How can an antibody cover greasy side chains such as L27, W36 and F153 while also satisfying charged neighbours such as E16, R31 and D141?

Hmm, that names residues before sequences. Avoid numbers.How can an antibody cover greasy side chains while also satisfying the charged and polar groups beside them? That is the problem posed by this site, a patchwork of helices and loops on a PadR N-terminal domain-containing transcription regulator from Ornatilinea apprima. Every structure and binding effect here is computed, and none is measured.

Target: MDLTNAEMALLSLLAENPLHGYQIESLIEARGMRNWAEIGFSSIYYALNKMEKSGLVESRIQPEEGRPARRVYSLTEVGWQALTSAEYQRLSQPRPYSADFSLALACLPLLPVEKQIEALSERVRSLQTQEQAIQEKWQQDQPGMPAHVNHLFAYSLAQLHAERDWAQGFLNQLQSTSAAQAEEHSQETLK

Starting antibody Fv: VH: EVQLVQSGAEVKKPGESLKISCQAFGYKSTDYKMEWIRQMPGQGLEWIGLIDLVISNTNYNENFKGQATLSADKSSSTAYLQWSSLKASDTAMYFCARGFQFLLFSVRPPYWGQGTMVTVSS VL: DVVMTQTPLSLPVTPGEPASISCTSGQSVSYYDEHLNLHWYLQKPGQSPKLLIYKALYPLSGVPDRFSGSGSGTDFTLKISRVEAEDVGVYFCSQGVHFHETFGQGTKLEIK

Predicted starting complex, target first:
Amino acid sequence: MDLTNAEMALLSLLAENPLHGYQIESLIEARGMRNWAEIGFSSIYYALNKMEKSGLVESRIQPEEGRPARRVYSLTEVGWQALTSAEYQRLSQPRPYSADFSLALACLPLLPVEKQIEALSERVRSLQTQEQAIQEKWQQDQPGMPAHVNHLFAYSLAQLHAERDWAQGFLNQLQSTSAAQAEEHSQETLK
Amino acid sequence: EVQLVQSGAEVKKPGESLKISCQAFGYKSTDYKMEWIRQMPGQGLEWIGLIDLVISNTNYNENFKGQATLSADKSSSTAYLQWSSLKASDTAMYFCARGFQFLLFSVRPPYWGQGTMVTVSS
Amino acid sequence: DVVMTQTPLSLPVTPGEPASISCTSGQSVSYYDEHLNLHWYLQKPGQSPKLLIYKALYPLSGVPDRFSGSGSGTDFTLKISRVEAEDVGVYFCSQGVHFHETFGQGTKLEIK
């Protein structure tokens, strides 16, 4: 079974505890999962309904003192097997790097070289800022952290390092070519 | 430098009530989940309950329902344990403990307060 | 209610020798994942308990390599490959399932 990022995130929360929809929304907000998992505002109830129809989750109405009864969702055995299968697939099957950036490189001649240099300079600065933010968060949170969380930080930094190094190298190459072309033009003008 | 600082020791008589505070310092987490555990002198640990303000959930050990009440003030990062009608058998060290939460999972409390000794004697 | 039973309750050990502590539950502590909702704590003399092993198998950062956890279902073990003087204290197992937690009785580890 192929799970979306939203479905995998929701099943992972339900693997910890049964929850009603408001609790799920509150955890998503508190843990910042929308930015990390790309979960949309209205999609959790659509996803929960879809997963219930597919048998991945089940729900029942649970009374609460002094409040209307609420629908509580629970993970099913089928849902657990789908979640663990998706985990294995995500670990074992690599995905292509960003198609967006690859397409932009294929379309590079659409911009004059000066604009290419400007854009890549901004990309390098953005990558440096992201590296610093992740490194600082990792150092703040490291005591008491389970080992698998450390692997997540290390992986994120390794990816950002590789992207920055490649982008910086390409930027250096573009700047070298641009400078050489400017000098050649100046020498021809003086002749 | 995560710290949980609890209110000071108390000496009580049977039938009196108790209110203990636990204030969190140095936490960067956006959630407010606090657990309470007690330890009678020279004995093991008893879980009292938890309060989670993110999901508006409070759970109690069945043995302490009706006696223990948990509350929290998110703005001051302070949780409270109230205990009604104390008995001599409630003499114990009372701990607060706060878990670590990260993205898709939560970690059981690595950080416990220093404890509040409560002595109930006639 | 789940009853957690620890064995032994008292464990005198010669420094440098291994130690083993068992924890048995009256009910399986596994929930849908392969990692168990059983945890190990150490309470050193005069201190608050501190989490040592998370979900039966995973030491926290900073826990020495000599500590390891194992088990599944109802039977769990904490092992110390070579006991040091700083390991003295009371070891507790706990189960945290469905917003509840119960603790074992504790195992007091002492140096002979």
């Amino acid at each position: 079974m192929d799970l979306t990022n939203a479905e995998m995130a929701l099943l992972s929360l339900l693997a910890e505890n049964p929850l009603h929809g408001y609790q799920i929304e509150s955890l998503i907000e508190a843990r910042g999962m929308r930015n990390w998992a790309e979960i949309g505002f209205s999609s959790i109830y659509y996803a929960l309904n879809k997963m219930e129809k597919s048998g991945l989750v089940e729900s029942r109405i649970q009374p609460e003192e002094g409040r209307p009864a609420r629908r509580v969702y629970s993970l099913t055995e089928v849902g657990w097997q789908a979640l663990t299968s998706a985990e294995y697939q995500r670990l074992s099957q690599p995905r292509p790097y960003s198609a967006d950036f690859s397409l932009a490189l294929a379309c590079l001649p659409l911009l004059p070289v000066e604009k290419q240099i400007e854009a890549l300079s901004e990309r390098v600065r953005s990558l440096q800022t992201q590296e610093q933010a992740i490194q600082e968060k990792w150092q703040q949170d490291q005591p008491g952290m389970p080992a698998h969380v450390n692997h997540l930080f290390a992986y994120s930094l390794a990816q950002l390092h590789a992207e920055r190094d490649w982008a910086q190298g390409f930027l250096n190459q573009l700047q070298s070519t641009s400078a050489a072309q400017a000098e050649e033009h100046s020498q021809e003008t003086l002749k | 430098e995560v710290q949980l600082v609890q209110s000071g020791a108390e000496v009580k008589k049977p039938g009196e009530s108790l209110k203990i505070s636990c204030q969190a310092f140095g936490y960067k987490s956006t959630d407010y989940k606090m657990e309470w555990i007690r330890q009678m002198p020279g004995q093991g640990l008893e879980w009292i309950g938890l309060i989670d303000l993110v999901i508006s959930n409070t759970n109690y050990n069945e043995n302490f329902k009706g006696q223990a009440t948990l509350s929290a003030d998110k703005s001051s990062s302070t949780a409270y344990l109230q205990w009604s009608s104390l008995k001599a058998s409630d003499t114990a060290m009372y701990f607060c403990a706060r878990g670590f939460q990260f993205l898709l999972f939560s970690v059981r409390p690595p950080y416990w307060g220093q404890g509040t000794m409560v002595t109930v004697s006639s | 209610d789940v009853v957690m039973t620890q064995t032994p309750l008292s464990l005198p050990v010669t420094p440098g020798e291994p130690a083993s502590i068992s924890c048995t539950s009256g009910q399986s502590v596994s929930y849908y994942d392969e990692h168990l909702n059983l945890h190990w704590y150490l309470q050193k003399p005069g201190q608050s308990p501190k989490l040592l092993i998370y979900k039966a198998l995973y030491p926290l950062s900073g826990v020495p390599d000599r500590f390891s956890g194992s088990g599944s279902g109802t039977d769990f073990t904490l092992k110390i490959s070579r006991v040091e003087a700083e390991d003295v204290g009371v070891y507790f197992c706990s189960q945290g399932v469905h917003f509840h937690e119960t603790f074992g009785q504790g195992t007091k580890l002492e140096i002979k």

H: and L: mark the antibody's heavy and light chains, each numbered sequentially. Target residues have no prefix.

Problem. What does H:P110F, in CDR-H3, do to the starting design?

Solution. The predicted effect is positive. Proline has no steady target contact, whereas phenylalanine lies against P146, and H:F100 now touches P146 and V149. Aromatic rings pack well on proline, which probably explains the gain. This becomes the running best.

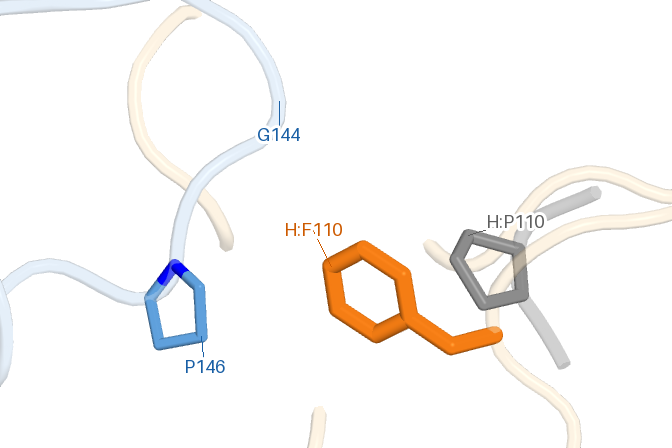
H:P110F beside G144 and P146, with the old side chain gray, the new one orange and target residues blue. Here and below, any dashes link polar atoms that lie close in one sampled model; the discussion ignores those that don't recur across predictions.

Problem. How does H:I55S/L:L60K, in the second CDR of each chain, compare?

Solution. It scores below the running best and is dropped. Serine gives up isoleucine's packing on Q23 and L27, while lysine only grazes G144, where leucine covers both G144 and P146. The binder also shifts. Lost nonpolar contact is a likely cause, at either position or both.

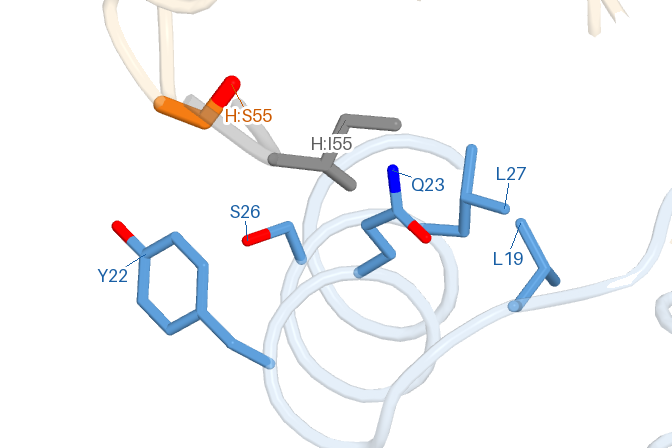
H:I55S with Y22, Q23, S26 and L27.

Problem. What follows from H:S56D/H:F105Q, in CDR-H2 and CDR-H3?

Solution. This design scores above the running best and replaces it. Aspartate forms a salt bridge with R67, which serine only brushes. Glutamine loses phenylalanine's contacts with P146 and V149 but keeps H148, and its backbone hydrogen-bonds to E16. The new polar pairings may help, though their shares cannot be separated.

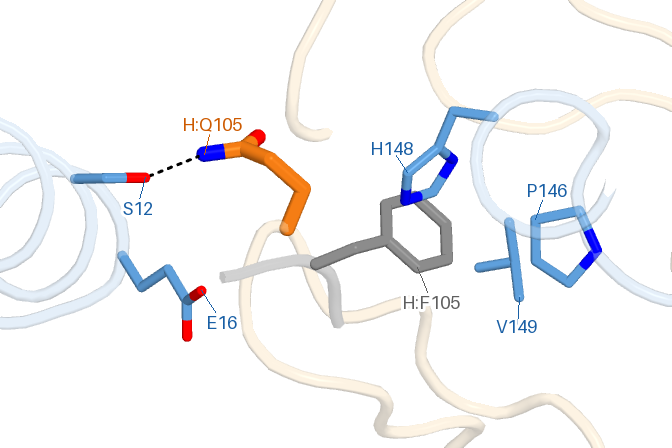
H:F105Q with S12, E16, P146, H148 and V149.

Problem. How does H:S106G/L:F99R, in the third CDR of each chain, fare?

Solution. The score is about level, so the running best stays. Glycine loses serine's hydrogen bond to E16. Arginine trades phenylalanine's packing and backbone bond at N17 for a bond to the P18 backbone. Either these contacts matter little or the changes offset each other.

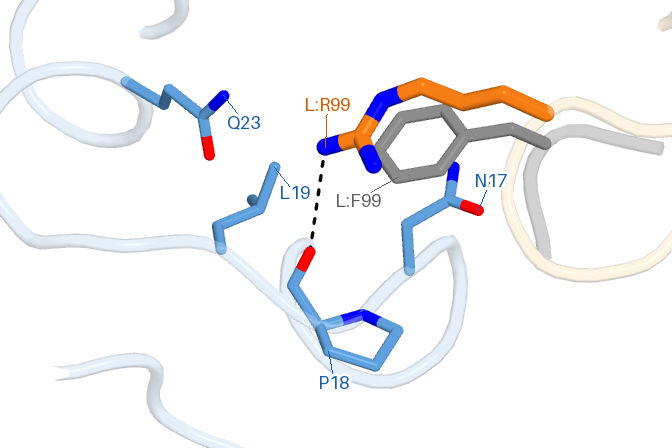
L:F99R with N17, P18, L19 and Q23.

Problem. What happens with H:F100Y/H:Q101V, neighbours in CDR-H3?

Solution. The predicted effect is positive, and both mutations are carried forward. Tyrosine lets go of M145 but keeps P146 and V149, adding packing and a hydrogen bond at D141. Valine packs against R31 instead of hydrogen-bonding to it. Tyrosine plausibly suits this border between nonpolar and acidic surface, but the gain belongs to the pair.

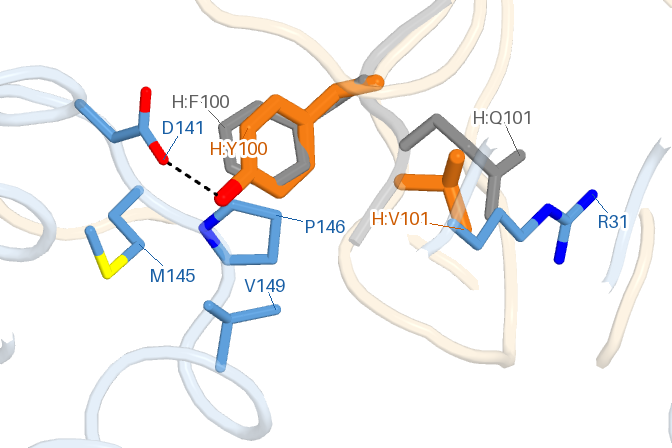
H:F100Y/H:Q101V with R31, D141, P146 and V149.

Problem. Where does H:D31E/L:Y54H, in CDR-H1 and the light framework, land?

Solution. It scores far below the running best and is discarded. Glutamate preserves the R31 salt bridge and adds contacts with A30 and R31. Histidine keeps only P146, losing tyrosine's packing on H148 and its hydrogen bonds to H148 and the A147 backbone. That lost network is the likelier cause, though neither mutation is tested alone.

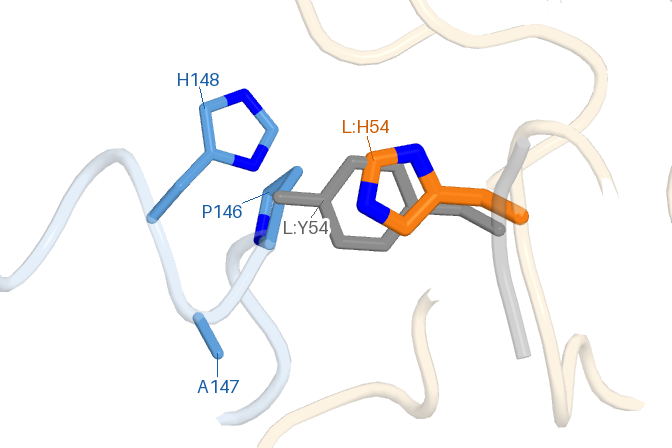
L:Y54H with P146, A147 and H148.

Problem. What is the effect of H:F102Q/L:Y31L, in CDR-H3 and CDR-L1?

Solution. The predicted effect is negative, and neither is kept. Phenylalanine spans W36, K137, V149, L152 and F153, while glutamine reaches only V149 and L152. On the light chain, leucine retains T76 but loses E77. A polar amide is probably a poor substitute for a ring in such greasy surroundings.

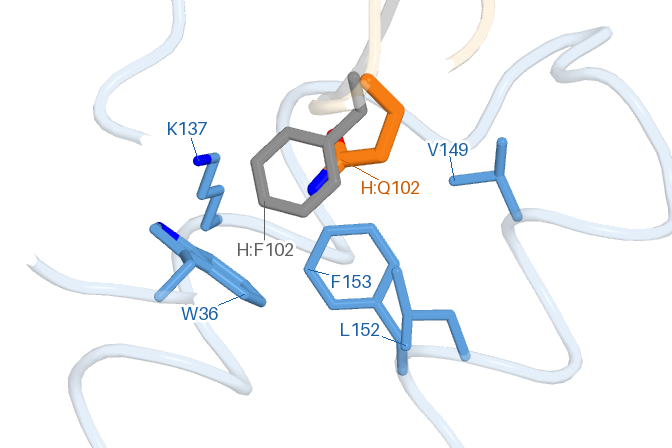
H:F102Q with W36, K137, V149, L152 and F153.

Problem. How does H:D31Q/H:V54L, in CDR-H1 and CDR-H2, score?

Solution. It scores below the running best, which stands. Neutral glutamine loses aspartate's salt bridge with R31, whereas leucine touches S26, L27 and A30 just as valine does. The missing charge is the more visible explanation, although leucine's extra bulk could contribute.

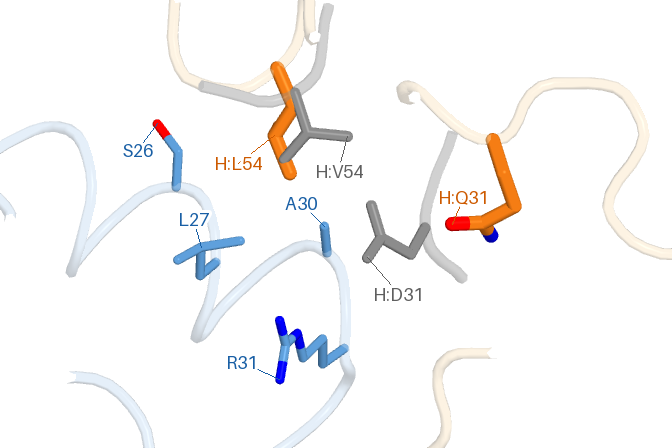
H:D31Q/H:V54L with S26, L27, A30 and R31.

Problem. What does L:F99L do on its own?

Solution. The predicted effect is neutral, and the mutation is not adopted. Leucine still rests on N17, though the backbone hydrogen bond disappears. An aromatic ring seems unnecessary here.

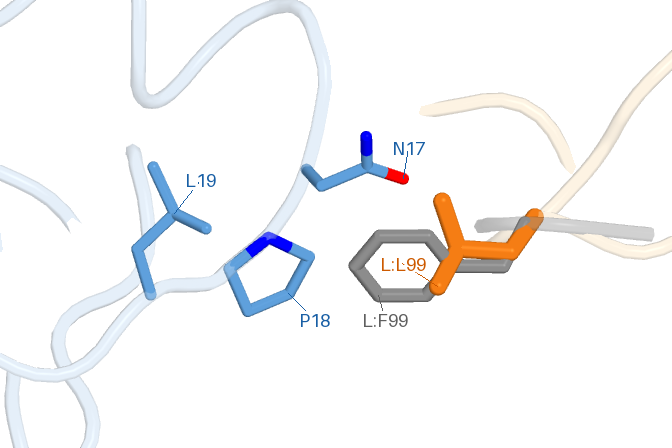
L:F99L with N17, P18 and L19.

Problem. And L:Y31K, in CDR-L1?

Solution. The score hardly moves, so tyrosine stays. Lysine makes no lasting contact, surrendering T76 and E77. That packing appears dispensable, which points toward H:F102Q as the source of the earlier H:F102Q/L:Y31L loss.

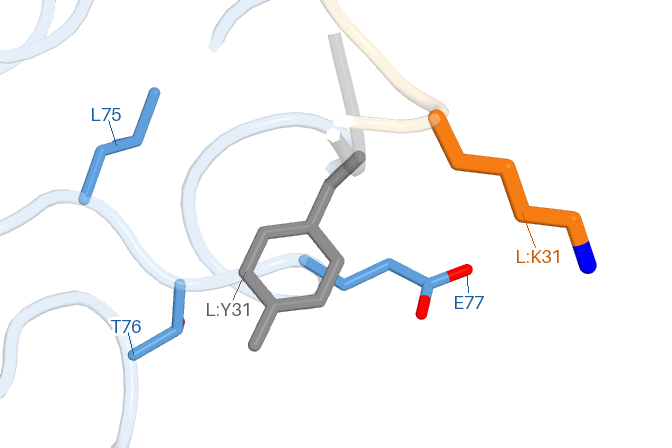
L:Y31K with L75, T76 and E77.

Problem. How does H:F102L/L:F99W compare?

Solution. The predicted effect is strongly negative, and the pair is dropped. Leucine holds only V149 and F153 of phenylalanine's partners, and neighbouring H:L103 loses its hold on R31 and M33. Tryptophan still packs on and hydrogen-bonds to N17. Since L:F99 tolerates leucine, H:F102L is the stronger suspect, suggesting that its patch needs size and shape as well as greasiness. A cost from bulky tryptophan remains possible.

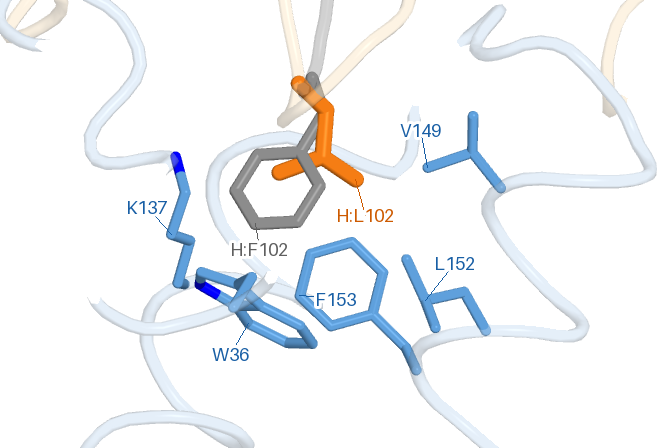
H:F102L with W36, K137, V149, L152 and F153.

Problem. What comes of L:D33S/L:Y54W, in CDR-L1 and the framework?

Solution. This design scores below the running best and is set aside. Position L:33, formerly just skimming W80, gains hydrogen bonds to E77 and W80. Tryptophan covers P146 and H148 but makes none of tyrosine's hydrogen bonds, and H:Y100 and H:F102 lose V149. As with histidine, another ring seems unable to stand in for tyrosine.

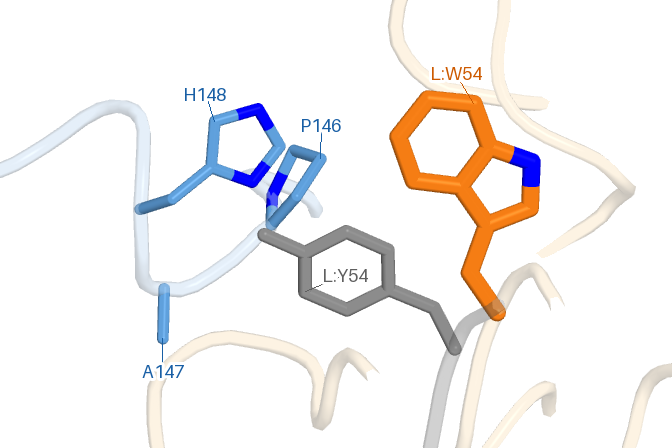
L:Y54W with P146, A147 and H148.

Problem. What about H:K28V/L:Y31F, in the first CDR of each chain?

Solution. It roughly ties with the running best, which is retained. Valine loses lysine's packing on Q140 and its backbone bond to K137. Phenylalanine lies on L75 and W80 instead of T76 and E77. Both positions may be tolerant, unless their effects cancel.

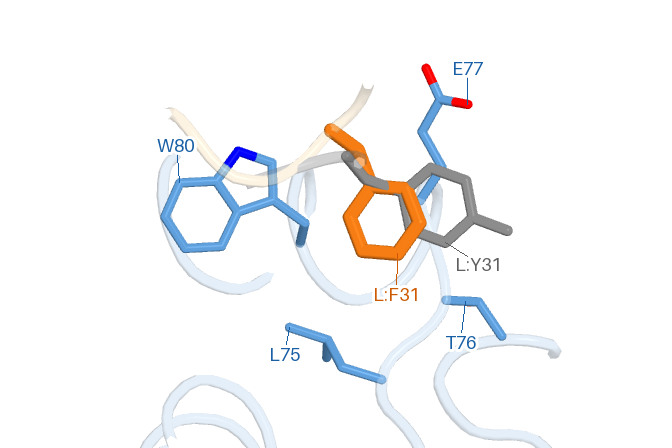
L:Y31F with L75, T76, E77 and W80.

Problem. What does L:S61N do in CDR-L2?

Solution. The predicted effect is negligible, and serine stays. Serine only brushes G144 and M145, and asparagine is equally loose against M145 and N150, so little is lost or gained.

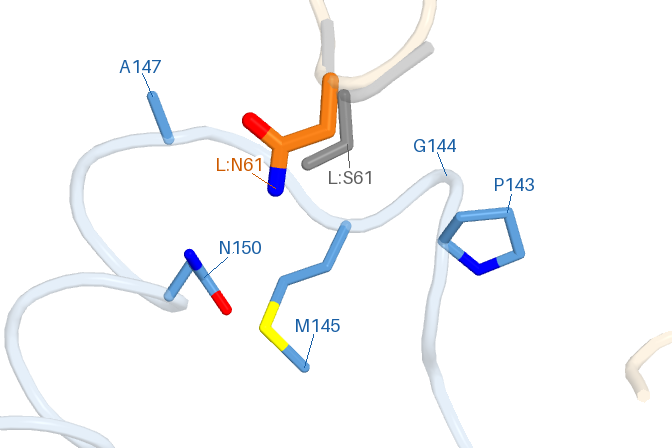
L:S61N with G144, M145, A147 and N150.

The best design overall carries H:S56D/H:F100Y/H:Q101V/H:F105Q/H:P110F. It scores far above the start, and its modelled interface is confident.

Final Fv: VH: EVQLVQSGAEVKKPGESLKISCQAFGYKSTDYKMEWIRQMPGQGLEWIGLIDLVIDNTNYNENFKGQATLSADKSSSTAYLQWSSLKASDTAMYFCARGYVFLLQSVRPFYWGQGTMVTVSS VL: DVVMTQTPLSLPVTPGEPASISCTSGQSVSYYDEHLNLHWYLQKPGQSPKLLIYKALYPLSGVPDRFSGSGSGTDFTLKISRVEAEDVGVYFCSQGVHFHETFGQGTKLEIK

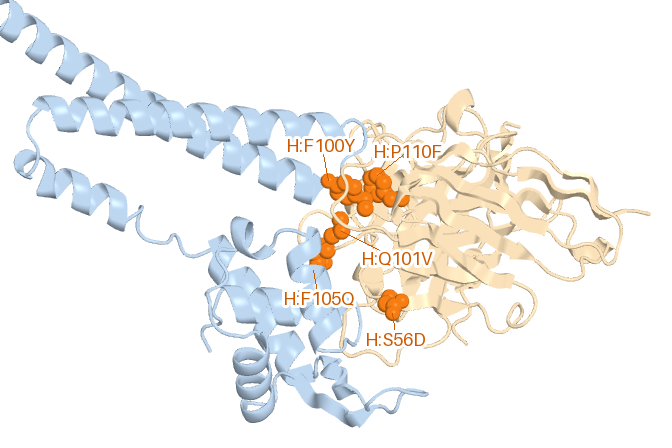
The final complex, with the target pale blue, the binder pale orange and side chains that differ from the start as orange spheres.

The predictions favor an interface built around CDR-H3: phenylalanine at H:102 against W36, V149, L152 and F153, an aromatic ring at H:110 on P146, and H:Y100 reaching D141 alongside H:V101 on R31. They also favor tyrosine at L:54 for the A147 and H148 hydrogen bonds, aspartate at H:31 facing R31, and nonpolar side chains at H:55 and L:60. H:D56 and H:Q105 help as a pair, although the R67 salt bridge comes and goes and is absent from the final model. Most of these preferences are inferred from paired mutations.

L:31, L:61 and L:99 appear more forgiving. The changes to avoid, by these predictions, are shrinking H:F102 or making it polar, swapping L:Y54 for another ring, removing the charge opposite R31, and making H:55 and L:60 polar together.